Antibody Fv variants against a DivIVA domain-containing protein

The target is a DivIVA domain-containing protein from Actinomycetes.

Target sequence: MSTGEDLATRKIPRSSTGYDRVEVDAFLARAAANLDGRGAMTSTEVRNTRFSTTSGLLGRGYQVQAVDALLDDLEQELRFRGR

Starting Fv, numbered sequentially along each chain: VH: QVQLTESGPGLVAPSQSLSITCTVSGFPLALKAVHWVRQPPGKGLEWLVVILISGSTAYNSALKSRLSISKDNSKSQVFLKMNSLQTDDTAMYYCARLGKVSYWGQGTTLTVSS VL: DIELTQSPATLSVTPGDSVSLSCRASQSVDDYLHWYQQKSHESPRLLIKYASSSVSGIPSRFSGSGSGTDFTLSINSVETEDFGMYFCQQGYTARFTFGGGTKLEIK

A model of the two together, with the target as the first chain:
């Protein structure tokens, strides 16, 4: 299983206040393609990524700490690869 | 919540090998970089090794010949092995997630003694 | 591997004092320099990320500055809970390193 495939299939913990899931899902889809050797995503780009936050009963977002940790681990991976 | 829990043998004789396991809960291991750090009694922190989300690894240069790291994503476990133990390998061993978001296990003590 | 040299080794202060802790890298690490606190019998805790960025849940009296090779952790008006060890850590390369630490102790 490639790292990109792992990202595409992962389940992120939810929170009543958290990051906008549409924004995070779009970013992770792009990140998955880049980890499989496609695209030009850089560690700096990942580091600078920001998402809107949501609140409310119907619009649960992704847990902030979980997404932040994932972004940090993705950044470390890209730096390892020289990107 | 993410938790990291180390388990190891506690006491090992010199010249033997160490195996310590880090169990990761609350988040898929396949999407985490996991580091090992040790701390001898009364001394500072020494970074040992990382296993990245891809499975790629980087080792402390001074210890690389004696260290190996692997993981089993399905069991949510990371394994640290160290060969040819000496008394100065006595330390608290932590598994950790390092960087702009940091989680540390409680640590497991290894004593290397006859 | 990149060497991080922390000074002073020990810093004795009275609660209410303001202090600065130094970390110097053997080569540039840009701003990939993080600060940790470790109290007795506890695991380390992240205080400052990327040289100067705040960490959620950390008191505002902690601040960081610097880039390249010279970095400073500042504690404004030290409280009794702040005594313990402080480590810098570089994440610029894949092989991370920690500084040797500074002990902050009550005078």

All structures and binding outcomes here are computed predictions, and none comes from an experiment.

The first replacement is VH Pro28Asp in CDR-H1, where the proline only grazes the target's Lys11. It is expected to enhance affinity. The aspartate finds no lasting partner, and VH Phe27 and VH Ala33 lose packing, so the contacts don't explain the gain. Longer-range attraction to the target's Arg10 and Lys11 may contribute. This variant becomes the reference.

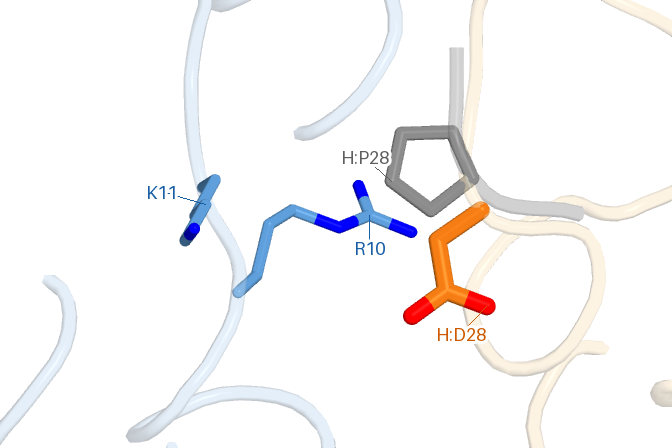
VH Pro28Asp near target Arg10 and Lys11, with the old side chain gray, the new one orange and target residues blue. Dashes in these pictures mark polar contacts in a single prediction; only those that persist from model to model count as bonds in the text.

VH Leu98Glu changes a CDR-H3 residue whose backbone hydrogen bonds to the target's Gln76. The result is a large predicted loss. No reliable binding arrangement emerges, perhaps because the new carboxylate faces an acidic stretch of target helix.

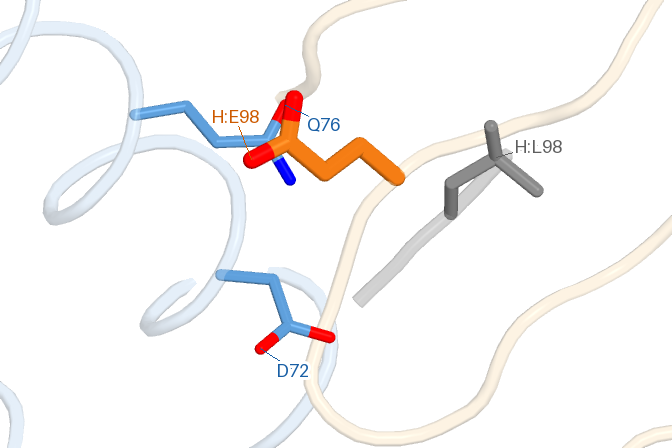
VH Leu98Glu laid onto the reference pose, with target Asp72 and Gln76.

In CDR-L1, VL Asp31Pro replaces the salt-bridge partner of the target's Arg47. The modelled interaction gets much weaker. Proline packs against Arg47 but cannot pair with its charge, which probably matters. VH Arg97 also loses its bonds to target Ala69 and Asp73, suggesting a wider disturbance.

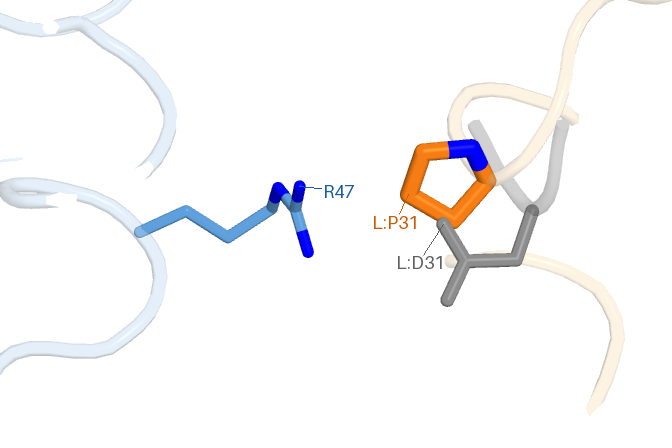
VL Asp31Pro beside target Arg47.

VH Ser54Arg alters a CDR-H2 serine that hydrogen bonds to the target's Glu77 through both backbone and side chain. This is expected to reduce affinity sharply. The complex cannot be modelled with confidence. Although arginine complements glutamate in charge, it may be too large to reproduce the serine's close-range bonding.

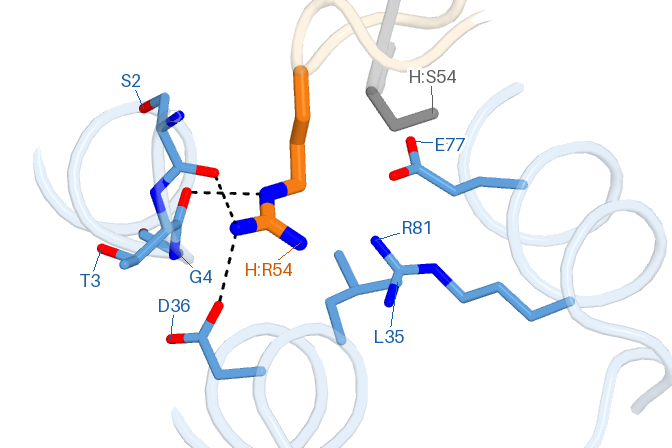
VH Ser54Arg with target residues including Thr3, Glu77 and Arg81.

Next door, VH Ile53Tyr replaces a side chain packed against the target's Thr3, Asp73 and Glu77. A large loss is predicted. The variant has no dependable placement on the target, and a plausible reason is that a long, rigid ring overfills a space suited to isoleucine.

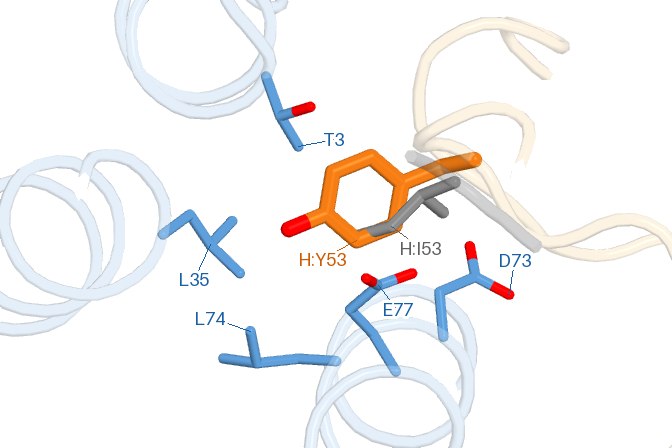
VH Ile53Tyr laid onto the reference pose, with target Thr3, Leu35, Asp73, Leu74 and Glu77.

VH Lys100Ser shortens a CDR-H3 residue that packs on the target's Asp68 and Asp72, hydrogen bonds to both and forms a salt bridge with Asp72. Predicted affinity is about unchanged. Serine keeps the backbone hydrogen bond to Asp72 and adds one from its hydroxyl, which may offset the missing charge. The reference keeps lysine.

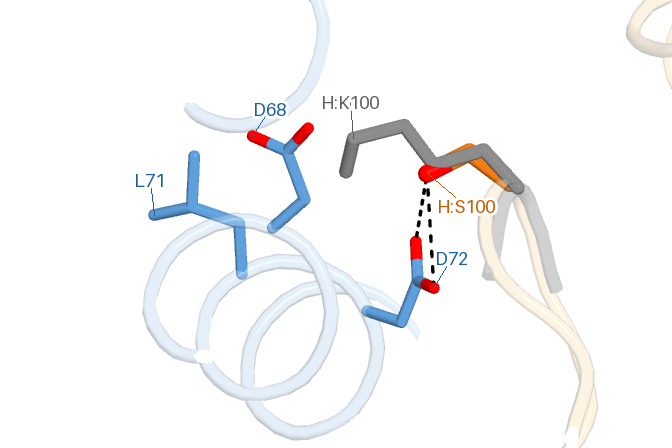
VH Lys100Ser with target Asp68, Leu71 and Asp72.

VH Ala33Gly removes the methyl group from a CDR-H1 residue whose backbone bonds to the target's Asp73. The modelled interaction becomes far weaker. That bond survives, but VH Lys100 loses contact with target Asp68, and VH Leu52 trades packing on Gln76 for Glu77. Glycine may leave the loop too flexible to hold its neighbours in place.

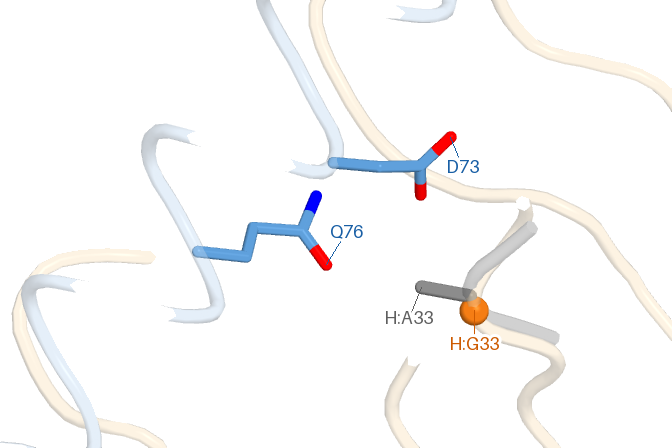
VH Ala33Gly with target Asp73 and Gln76.

VH Arg97Glu reverses the charge of a CDR-H3 residue that forms a salt bridge with the target's Asp73 and a hydrogen bond to the backbone of its Ala69. Affinity is expected to fall steeply. No credible complex is found, consistent with an attraction to Asp73 turning into repulsion.

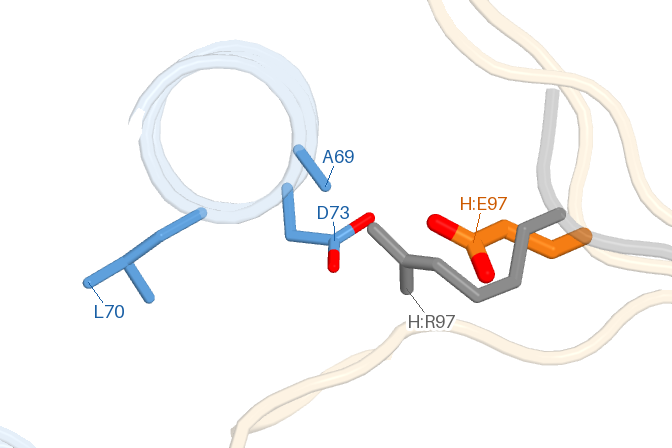
VH Arg97Glu with target Ala69, Leu70 and Asp73.

VH Ser54Thr returns to the serine that bonds to the target's Glu77, this time adding just a methyl group. This gives a large predicted loss, with no trustworthy pose. Threonine retains a hydroxyl, so together with the arginine result this suggests the position has little room for anything bigger than serine.

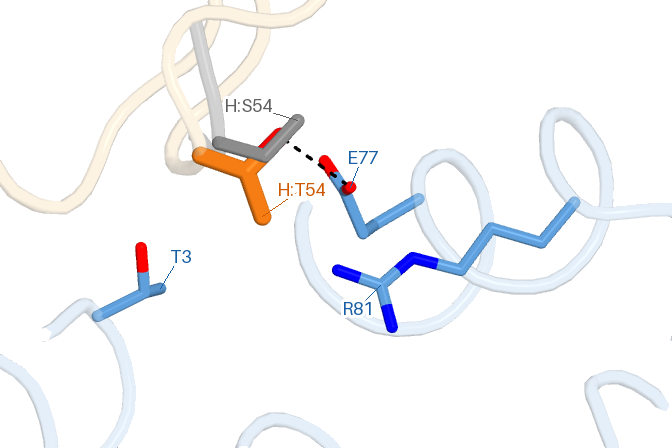
VH Ser54Thr with target Thr3, Glu77 and Arg81.

VL Asp30Ser changes a CDR-L1 residue with no persistent target contact. The modelled interaction weakens greatly. Serine makes no lasting contact either, yet VH His35 loses its hydrogen bond to target Gln76, and VH Arg97 its bonds to Ala69 and Asp73. Local contacts offer no explanation, though the aspartate may support the loop's shape or charge.

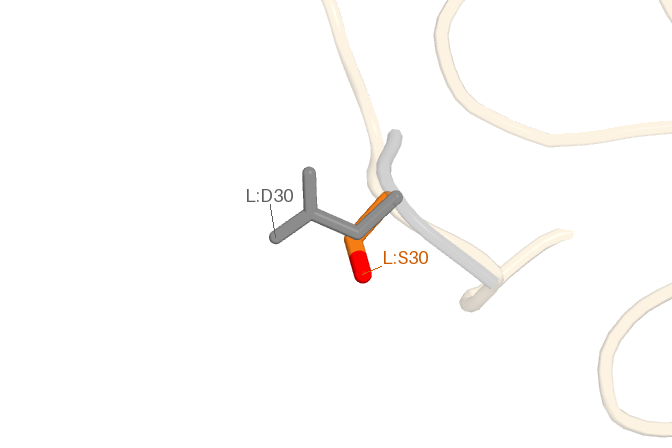
VL Asp30Ser, with no target residue close enough to be drawn.

In CDR-L3, VL Phe96Trp enlarges a ring that packs against the target's Gln76. It is expected to reduce affinity substantially. Tryptophan still rests on Gln76, but VH Arg97 gives up its bonds to target Ala69 and Asp73, and VH Lys100 its bond to Asp68. The extra bulk may displace the neighbouring CDR-H3.

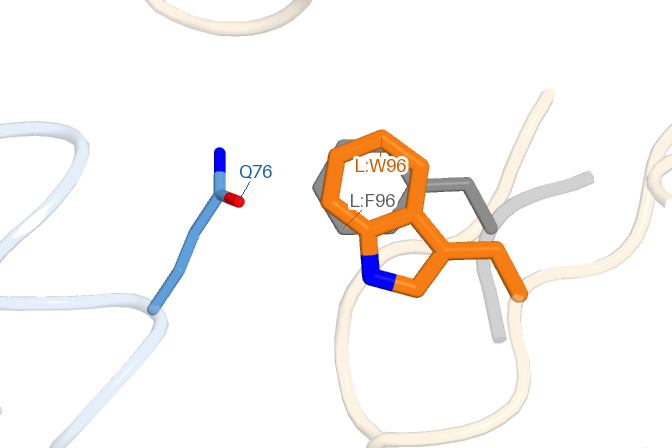
VL Phe96Trp against target Gln76.

VH Lys32Ala trims a CDR-H1 lysine lying close to the like charge of the target's Arg10. The outcome is a predicted gain. Alanine only brushes target Asp73, while VH Ala33 regains packing on that residue, VH Ile53 reaches Leu74 and VL Tyr32 bonds to Glu75. Relief of repulsion is the likely benefit, apparently outweighing lost hydrogen bonds from VH Arg97 to target Ala69 and from VH Tyr103 to Gln65. This variant, which retains VH Asp28, is now the reference.

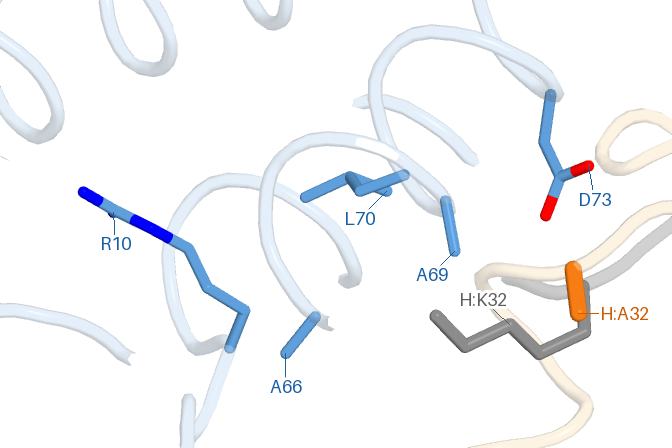
VH Lys32Ala with target Arg10, Ala66, Ala69, Leu70 and Asp73.

VH Ala30Ser adds a hydroxyl to a CDR-H1 residue in glancing contact with the target's Asp6. The modelled interaction stays about the same. Serine touches Asp6 just as lightly and forms no hydrogen bond, so the hydroxyl seems to add nothing. Alanine stays.

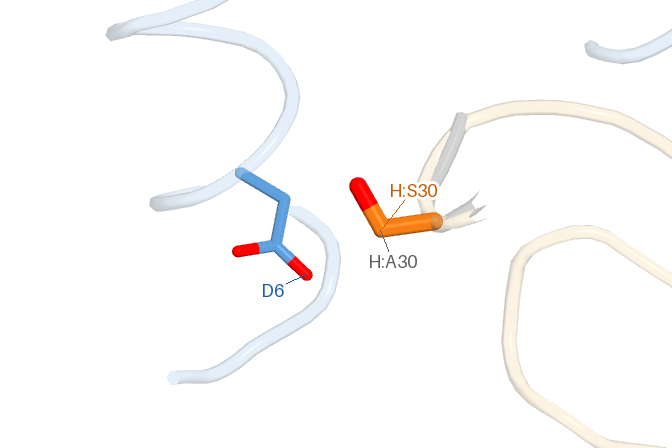
VH Ala30Ser near target Asp6.

VL Tyr92Lys replaces a CDR-L3 residue that packs on the target's Arg79 and bonds to it through the backbone. No appreciable change in affinity is expected. Lysine loses the packing but keeps the backbone bond, which suggests that the main chain matters more here than the ring. The reference retains tyrosine.

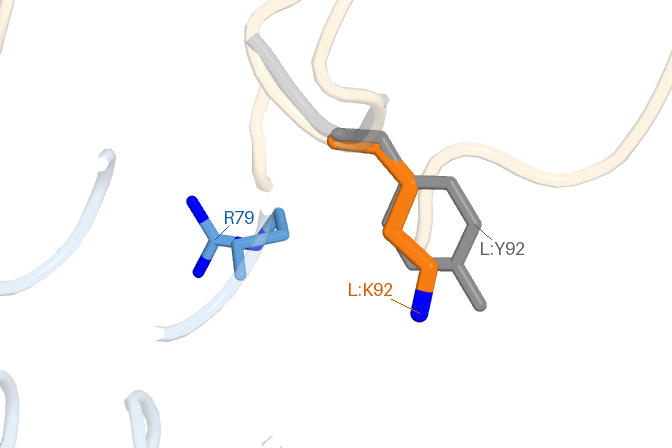
VL Tyr92Lys beside target Arg79.

VH Leu31Ser swaps out a CDR-H1 leucine packed against the target's Asp6, Leu7 and Arg10. The modelled interaction gets stronger. Serine still packs on Leu7 and Arg10, and now hydrogen bonds to Arg10 through both backbone and hydroxyl. These bonds probably account for the gain, even though VH Arg97 now sits near Arg10's positive charge. The replacement is kept.

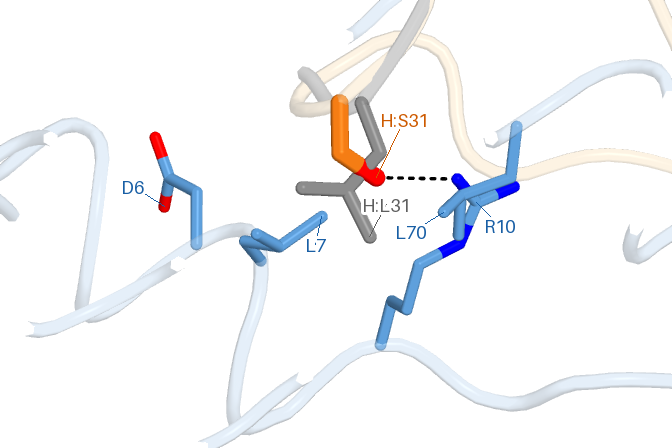
VH Leu31Ser with target Asp6, Leu7, Arg10 and Leu70.

The best design overall combines VH Pro28Asp, VH Lys32Ala and VH Leu31Ser, all in CDR-H1. Its interface is modelled with confidence, and its predicted gain over the starting Fv is large.

Final sequence: VH: QVQLTESGPGLVAPSQSLSITCTVSGFDLASAAVHWVRQPPGKGLEWLVVILISGSTAYNSALKSRLSISKDNSKSQVFLKMNSLQTDDTAMYYCARLGKVSYWGQGTTLTVSS VL: DIELTQSPATLSVTPGDSVSLSCRASQSVDDYLHWYQQKSHESPRLLIKYASSSVSGIPSRFSGSGSGTDFTLSINSVETEDFGMYFCQQGYTARFTFGGGTKLEIK

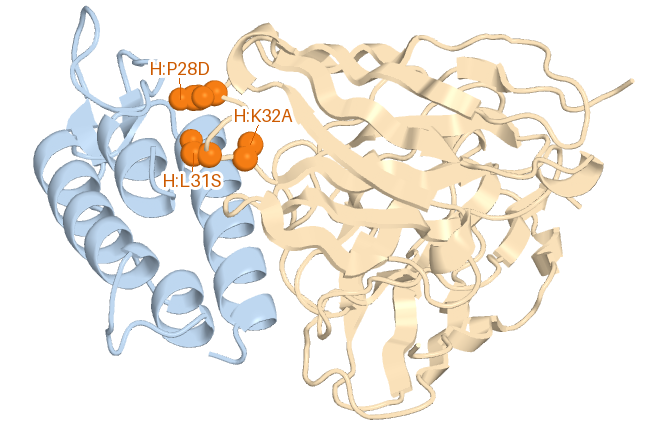
The final complex, with the target pale blue, the binder pale orange and side chains that differ from the start as orange spheres.

The predictions favor a binder that grips the target's helical stretch from Asp68 to Phe80. VH Arg97 supplies a positive charge for Asp73, backed by the main chain of VH Ala33. Target Asp72 accepts either lysine or serine at VH 100. Target Gln76 is held by VH His35, the backbone of VH Leu98 and the ring of VL Phe96, while Glu77 suits a compact aliphatic VH Ile53 and a small hydroxyl-bearing VH Ser54. VL Tyr32 and VL Tyr50 bond to target Glu75, and VH Leu52 packs on Phe80, though these binder positions are untested.

The target's arginines have different preferences. Arg47 favors the acidic VL Asp31, and Arg79 tolerates lysine in place of tyrosine at VL 92, where the backbone bond persists. Around Arg10, the predictions favor a small hydrogen-bonding residue at VH 31, a small neutral one at VH 32 and aspartate at VH 28.

They disfavor glutamate at VH 97 or VH 98, extra bulk at VH 53, VH 54 or VL 96, glycine at VH 33 and proline at VL 31. They also favor keeping VL Asp30, even though it has no lasting contact with the target.